The target is a hemerythrin domain-containing protein from a Fulvivirga bacterium. The site is a mostly helical surface with a short stretch of loop, where hydrophobic side chains lie among charged and polar ones.

The target sequence is: MRRHPSLIPLSRFHRSILFVALMVKKNAPAIQGYPTLLEDKTAYAFDFYNEKLKKHFEVEQQILFPQIAGKDQALDELIREMVQERVHLDNLFMKLQSRNVSEKQLNHLGNTLEKHIRKEERIFFQKIQQVFTSEELDQLKL

The binder is a 114-residue nanobody that starts as: QVQLQESGGGLVQAGGSLRLSCAASGSSISNNAVGWYRQAPGKQREFVAISYKGLILYAGSVKGRFTISRDNAKNTVYLQMNSLEPEDTAVYYCNVFINGVEYWGQGTQVTVSA

Predicted structure:
């Protein structure tokens, strides 16, 4: 199922999130201009969270989720799962503020973030498009 | 040790109202996800409501009739249930998600008679 135009801006940003998730993992590729040392990766992840990711999560939670909740029991269960994963992710990112995190902790954050975003794209957004008609999705106000 | 204690359940006629309370101890609910779930006999536990950082969501079956709220100073979560129907009969559980761990109360019975 192709991504509905109303969801495309969110899906485009998810690709940026997946790149950040990759770059903070233990096995991140060495790319010039991107962090390689644990301390630098930690700062990179925390700055991304505060500058961009929190706003993206707020748009989804404050604007998208209320418009799609209540129509389908299975979709409502997915929304609940997404929120629970967001609570966990928010906690993992906030631990980076101390700058006293291990490589294992940062790698776990990267893997957790990747799994969450792939679930959002492959399961959650697909379910939204199955529950709502194209005309209903045209009415989303994002 | 985090502990949750629900109260406010009981027997009510269809169309009536109940207010459930969930007192948390051992940790603060501030800045944490809180929710209500229910389990009818022979069914799986199902989502009722969740609140997290300004987000409030309801299951479709209760939207417009139930209201989740919290009082962080009292460390307590509430569920106001209006226009109750026999299908709302279940054990109601509060839930909080603190430091990566889900905590559940023991549950409170709500019975809605026709």
């Amino acid at each position: 199922m192709r991504r509905h135009p109303s969801l495309i801006p969110l899906s485009r940003f998810h690709r940026s999130i997946l790149f950040v998730a990759l770059m903070v993992k233990k096995n991140a590729p060495a790319i010039q201009g991107y962090p390689t040392l644990l301390e630098d990766k930690t700062a990179y992840a925390f700055d991304f969270y505060n500058e961009k990711l929190k706003k993206h999560f707020e748009v989804e939670q404050q604007i998208l989720f209320p418009q799609i909740a209540g129509k389908d029991q299975a979709l409502d269960e997915l929304i609940r799962e997404m929120v629970q994963e967001r609570v966990h992710l928010d906690n993992l990112f906030m631990k980076l503020q101390s700058r006293n995190v291990s490589e294992k902790q940062l790698n776990h954050l990267g893997n957790t973030l990747e799994k969450h975003i792939r679930k959002e794209e492959r399961i959650f957004f697909q379910k939204i498009q199955q529950v709502f008609t194209s005309e209903e999705l045209d009415q989303l106000k994002l | 040790q985090v502990q949750l204690q629900e109260s406010g359940g009981g027997l009510v006629q269809a169309g009536g109202s109940l207010r459930l309370s969930c007192a948390a101890s051992g940790s603060s609910i501030s800045n944490n996800a809180v929710g209500w779930y229910r389990q009818a006999p022979g069914k799986q536990r199902e989502f009722v409501a969740i609140s997290y950082k300004g987000l409030i969501l309801y299951a479709g079956s209760v939207k417009g009739r139930f209201t989740i709220s919290r009082d962080n100073a009292k460390n307590t979560v509430y569920l106001q249930m209006n226009s109750l129907e026999p299908e709302d009969t279940a054990v109601y559980y509060c839930n909080v998600f603190i430091n990566g761990v889900e905590y559940w109360g023991q549950g409170t019975q709500v019975t809605v008679s026709a």

All structures and binding outcomes here come from computation, not measurement. Residues are numbered sequentially along each chain, with no antibody numbering scheme. Each variant is built on and compared with the template, the best design so far.

At the start, the binder's CDR2 loop covers the target's F65, P66, I79, V83 and V87 and makes polar contacts with Q62 and D90. CDR3 meets target Q84, V87 and H88, while the framework reaches R80 and A69.

The first variant is G54R, at a CDR2 glycine that only grazes target Q62. Predicted binding is improved, and this becomes the template. R54 makes a backbone hydrogen bond to Q62, and the binder's framework F47 now rests against target D76. Arginine may restrain the loop more than glycine does, and its charge may suit the nearby target E58.

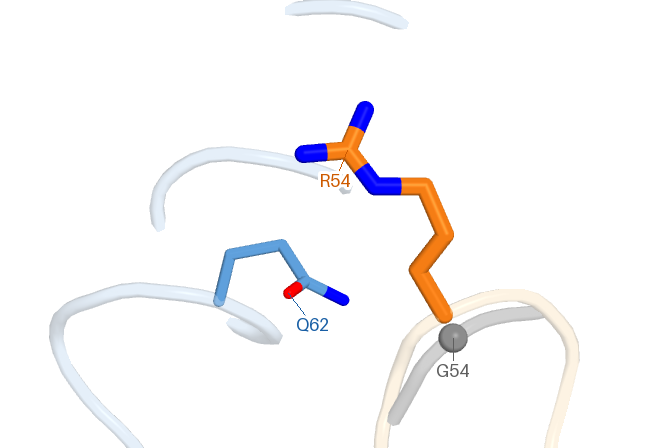
G54R beside target Q62, with the old side chain in gray, the new one in orange and the target residue in blue. In every panel, a dashed line is a polar contact in that particular model; some don't hold up in repeat predictions, and the text doesn't count them.

Y52F removes the hydroxyl from a CDR2 tyrosine that lies on target V83 and V87 and hydrogen bonds to D90. Predicted binding is reduced. Phenylalanine keeps both valines and adds target Q61 and R86, but it cannot bond to D90, and binder L55 loses touch with V83. In this template, the extra packing apparently does not make up for those losses.

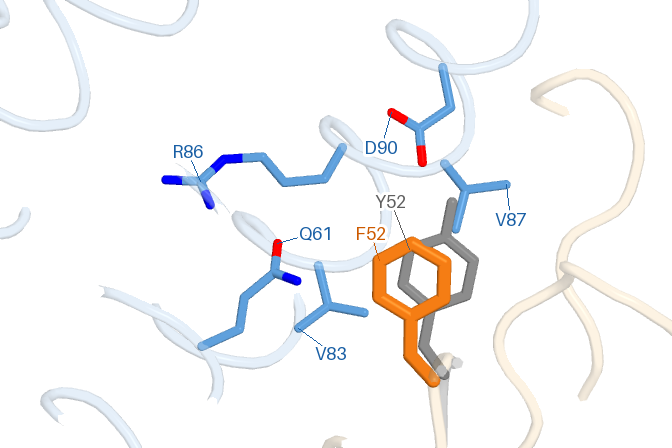
Y52F among target Q61, V83, R86, V87 and D90.

L55Y/F97H/G100N alters two loops. In CDR2, L55 sits against target Q61, F65 and V83; in CDR3, F97 covers Q84 and V87, and G100 brushes H88. Predicted binding is greatly reduced, and the nanobody can no longer be placed reliably on the target. Enlarging one hydrophobic contact and making another more polar could each be costly, but this variant cannot separate them.

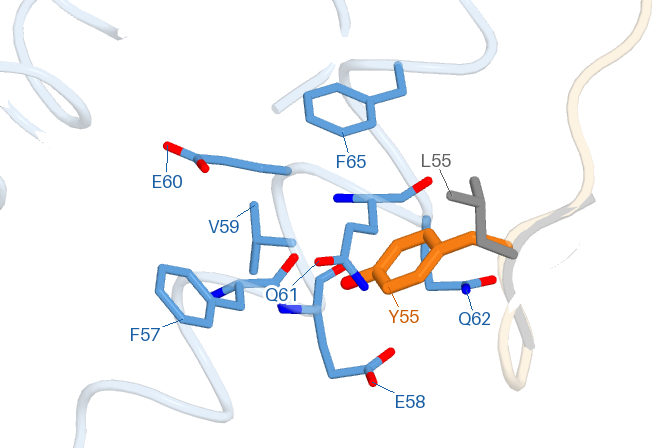
L55Y, with the variant laid onto the template's pose, near target E58, Q61, Q62 and F65.

R54K exchanges the arginine, with its backbone hydrogen bond to target Q62, for another long, positive residue. Predicted binding is essentially unchanged, and the template keeps R54. Lysine lies against Q62 without that bond, which suggests that charge or side-chain shape matters more here than the bond itself.

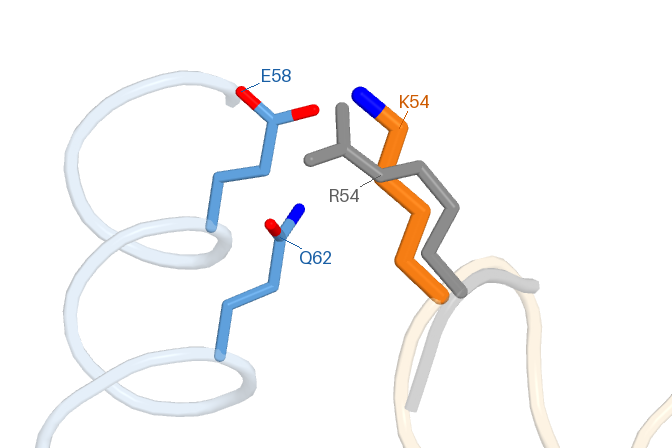
R54K with target E58 and Q62.

N32S/L57V shortens two side chains: N32 in CDR1, which skims target V87, and L57 in CDR2, which rests on F65 and P66. The pair leaves predicted binding about the same and is not kept. S32 has no lasting contact, while V57 shifts to target A69 and binder R54 gains packing against Q62. A smaller aliphatic residue seems acceptable at 57, at least in this combination.

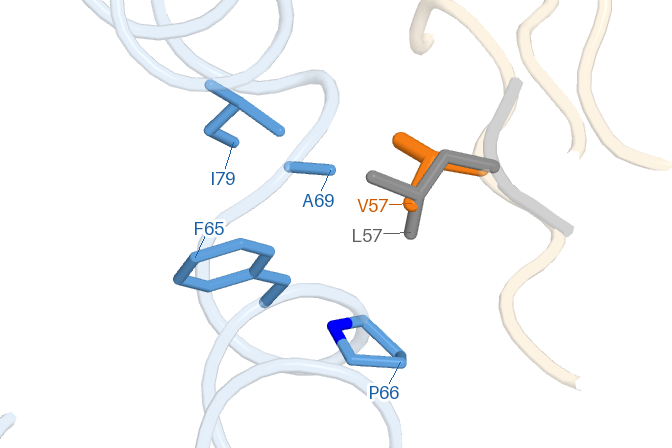
L57V near target F65, P66, A69 and I79.

Next comes L55Y alone, replacing the leucine that meets target Q61, F65 and V83. The result is a large reduction in predicted binding. Tyrosine touches the same residues, but other contacts disappear: binder F47 leaves target D76, R54 loses its bond to Q62, and L57 leaves P66. The bulkier ring probably pushes the surrounding interface out of position. This substitution could by itself account for the outcome of L55Y/F97H/G100N.

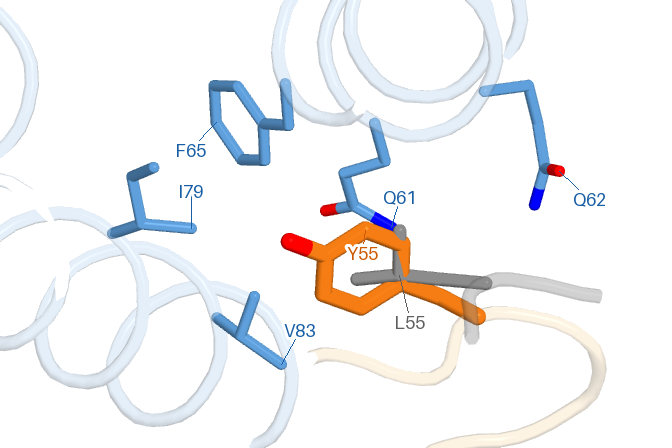
L55Y among target Q61, Q62, F65, I79 and V83.

Y52T/R54M replaces both the tyrosine spanning target V83, V87 and D90 and the arginine bonded to Q62. Predicted binding is reduced. T52 reaches only V87, and M54 lies against target E58. The binder also loses the salt bridge from K53 to D90, along with the packing of L55 on F65 and F97 on V87. The missing ring, the missing charge or both may be responsible.

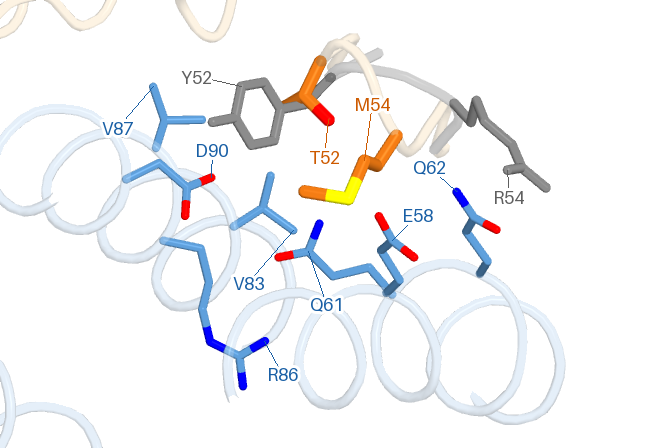
Y52T/R54M with target E58, Q62, V83, V87 and D90.

In CDR3, F97Y/N99T changes the ring lying on target Q84 and V87 and an asparagine in marginal contact with N91. There is no appreciable change in predicted binding, so the template stays. Y97 and T99 reproduce the old contacts, suggesting that the added hydroxyl is accommodated but contributes little.

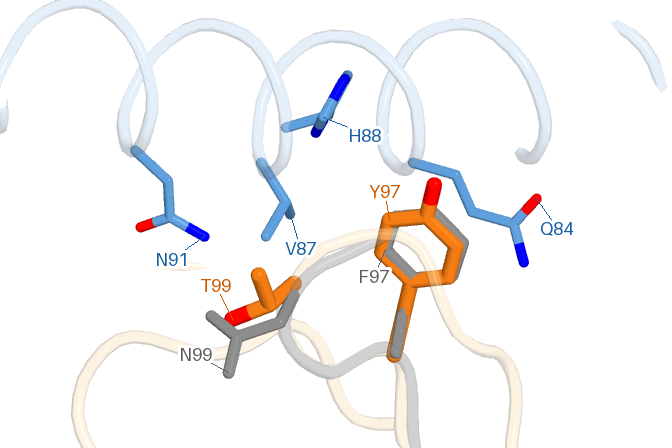
F97Y/N99T beside target Q84, V87, H88 and N91.

Y52A cuts the tyrosine that contacts target V83, V87 and D90 back to a methyl group. Predicted binding is sharply reduced, with no dependable model of the complex. This template appears to rely on the tyrosine's combination of packing and hydrogen bonding.

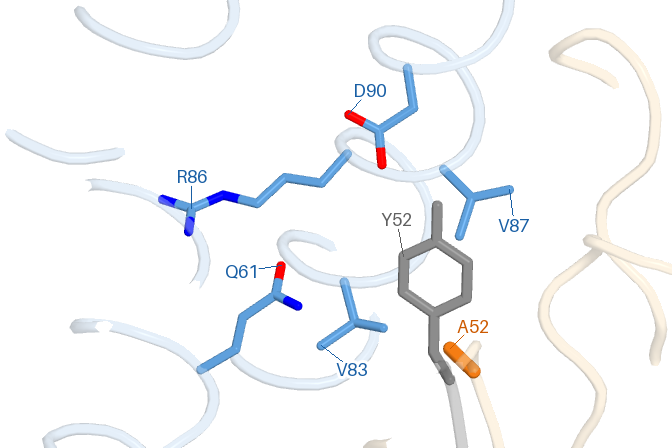
Y52A with target Q61, V83, R86, V87 and D90.

A33D/R54H/N99G spans all three CDRs. A33 lightly touches target V83 and V87, R54 bonds to Q62, and N99 just reaches N91. Predicted binding is greatly reduced, and the binding pose becomes uncertain. Putting aspartate's charge beside two valines is a plausible cause, as is giving up most of the positive charge at 54, but none of these substitutions is tested alone.

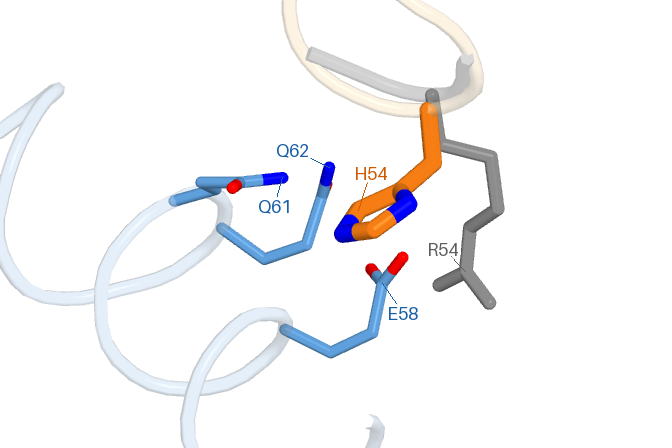
R54H, with the variant superimposed on the template's pose, beside target E58, Q61 and Q62.

R54K/L57Y/G100A changes the arginine at target Q62, the leucine on F65 and P66, and the glycine at the edge of H88. The reduction in predicted binding is large, and no trustworthy pose emerges. Since R54K alone is tolerated, suspicion falls on the other two, particularly the large ring at a position already in contact with the target.

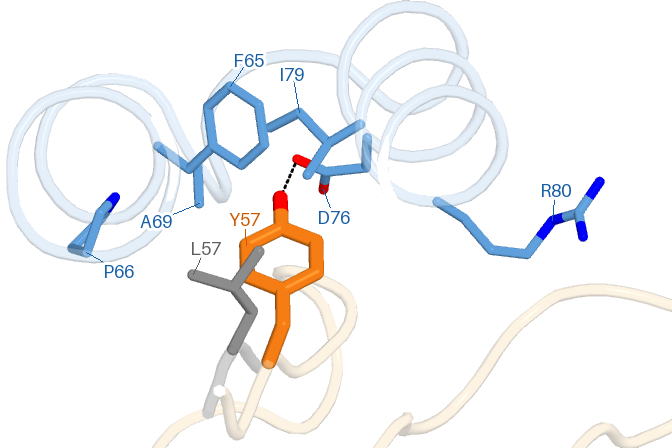
L57Y among target F65, P66, A69, D76, I79 and R80.

R54Y puts an aromatic residue in place of the arginine bonded to target Q62. This reduces predicted binding. Tyrosine leans on Q62 without the hydrogen bond, and binder F47 loses target D76. Lysine also gives up that bond, at no evident cost, so the likelier explanation is a preference for a flexible, positive side chain.

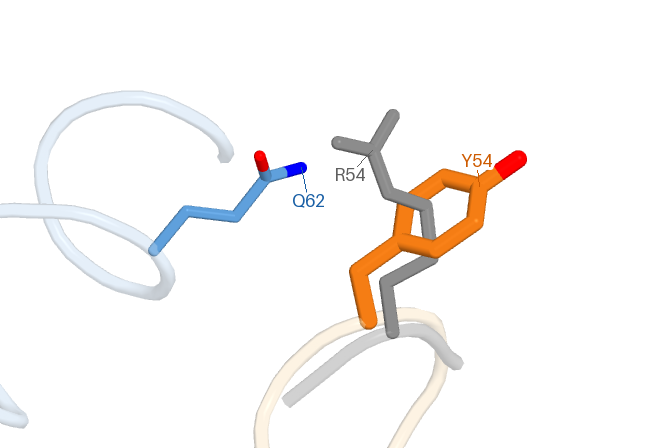
R54Y next to target Q62.

L57R brings a charge to the leucine position over target F65 and P66. Predicted binding is strongly reduced, and the nanobody has no well-defined placement. Burying arginine against this nonpolar patch would probably strip water from its charge with little in return.

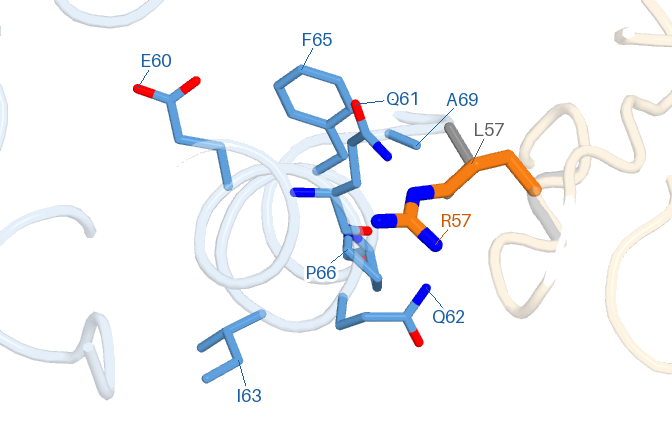
L57R, with the variant overlaid on the template's pose, near target Q62, F65, P66 and A69.

N32G/V34G introduces two glycines into CDR1, where N32 grazes target V87 and V34 has no consistent target contact. Predicted binding is improved, and both substitutions join G54R in the template. The contacts do not explain the gain: G32 still only grazes V87, G34 adds nothing, and binder I50 loses its packing on V83. Glycine may let the loops settle differently, though that is conjecture.

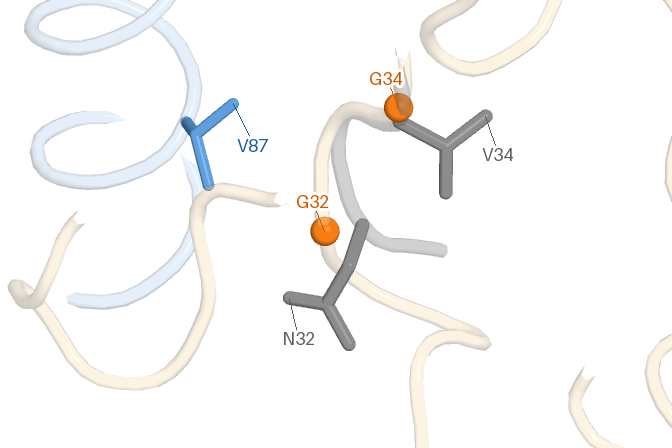
N32G/V34G with target V87.

On this new template, F97Y alone modifies the ring that covers target Q84 and V87. Predicted binding is effectively unchanged, and the variant is not adopted. Tyrosine keeps the same partners, so the two aromatic residues look interchangeable here.

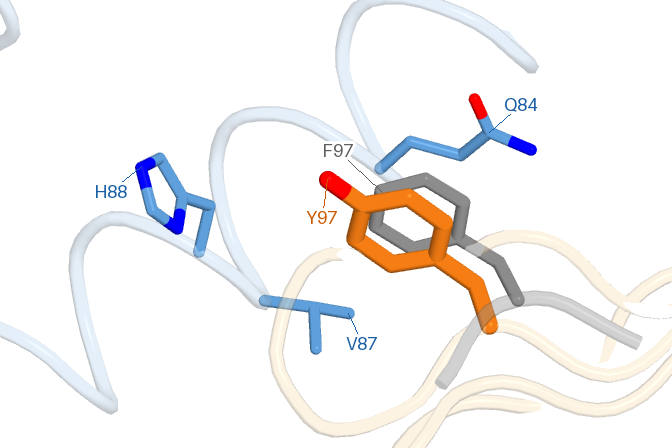
F97Y beside target Q84, V87 and H88.

L55I/L57Y replaces both CDR2 leucines, the first on target Q61, F65 and V83 and the second on F65 and P66. Predicted binding is reduced by a wide margin, leaving the complex too uncertain to read contacts from. The earlier variant containing L57Y shares this outcome, which points toward the tyrosine, although the different branching of isoleucine at 55 could also contribute.

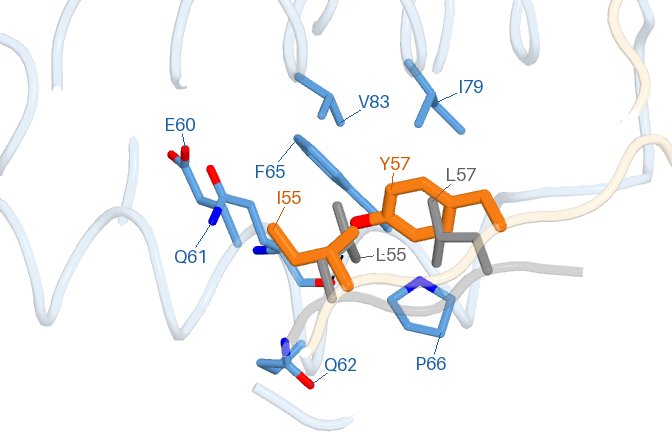
L55I/L57Y among target Q61, F65, P66, I79 and V83.

Y52A is now made on the template carrying the CDR1 glycines, again removing the side chain that meets target V83, V87 and D90. Predicted binding is about unchanged, and the template retains Y52. Alanine barely reaches the valines, and binder K53 loses its salt bridge to D90, so the contacts do not account for this tolerance. The same substitution is very costly without N32G/V34G, suggesting that the altered CDR1 makes the design less dependent on the tyrosine.

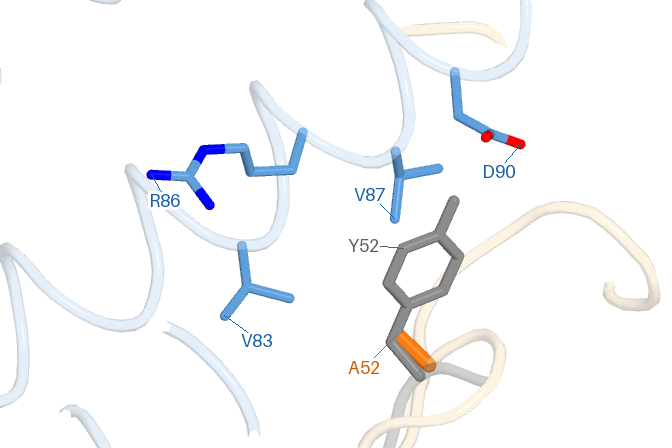
Y52A with target V83, R86, V87 and D90.

I56A/F97Y/G100H changes the ring on target Q84 and V87 together with I56 in CDR2 and G100 in CDR3, neither of which holds a steady target contact in this template. Predicted binding is improved, and all three are carried forward. H100 lies against target H88 and hydrogen bonds to it, Y97 keeps the ring's partners, and A56 stays out of contact. Binder I50 also regains V83, and Y52 picks up R86. Because F97Y alone is neutral, the new histidine contact is an attractive explanation, but an indirect effect of I56A cannot be excluded.

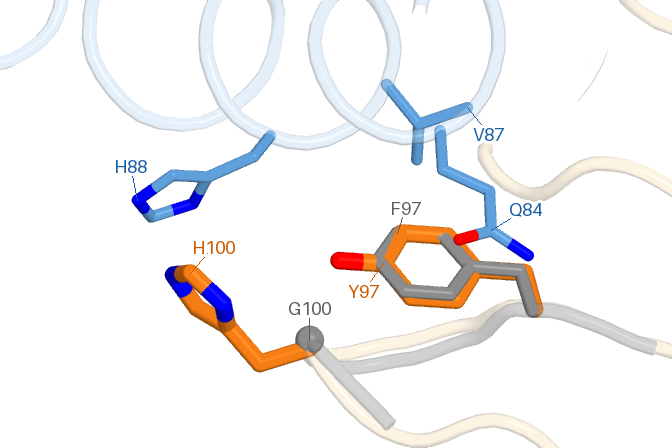
F97Y and G100H beside target Q84, V87 and H88.

The best design overall carries N32G/V34G/G54R/I56A/F97Y/G100H, and its sequence is: QVQLQESGGGLVQAGGSLRLSCAASGSSISNGAGGWYRQAPGKQREFVAISYKRLALYAGSVKGRFTISRDNAKNTVYLQMNSLEPEDTAVYYCNVYINHVEYWGQGTQVTVSA

Its predicted binding is greatly improved over the start, and the interface is modelled with moderate confidence. In that model, binder R54 forms a salt bridge with target E58, consistent with the apparent preference for a positive charge there.

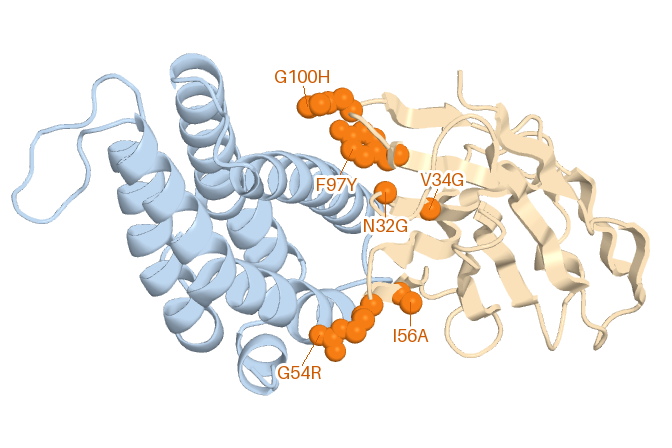
The whole final complex, with the target in pale blue, the binder in pale orange and the side chains that differ from the start as orange spheres.

For this target, the predictions favor a binder with compact aliphatic side chains over the hydrophobic patch formed by target F65, P66 and V83. That means leucine at binder position 55 and leucine, or possibly valine, at 57. Beside them they favor arginine or lysine at 54, near target E58 and Q62. Binder Y52 and K53 together engage target D90, with the tyrosine also covering V83 and V87, although the need for it depends on CDR1, where the glycine pair at 32 and 34 is favored.

In CDR3, the predictions accept phenylalanine or tyrosine at 97 against target Q84 and V87, and the best design adds histidine at 100 against H88. Binder Y37 and E102 hold target R80, F47 meets D76, and G60 and K63 bond to the target loop at G70 and A69, though none of these binder positions is varied. The clearest choices to avoid are tyrosine at 54 or 55 and arginine at 57. Tyrosine at 57 and aspartate at 33 are also suspect, but only on the evidence of combined substitutions.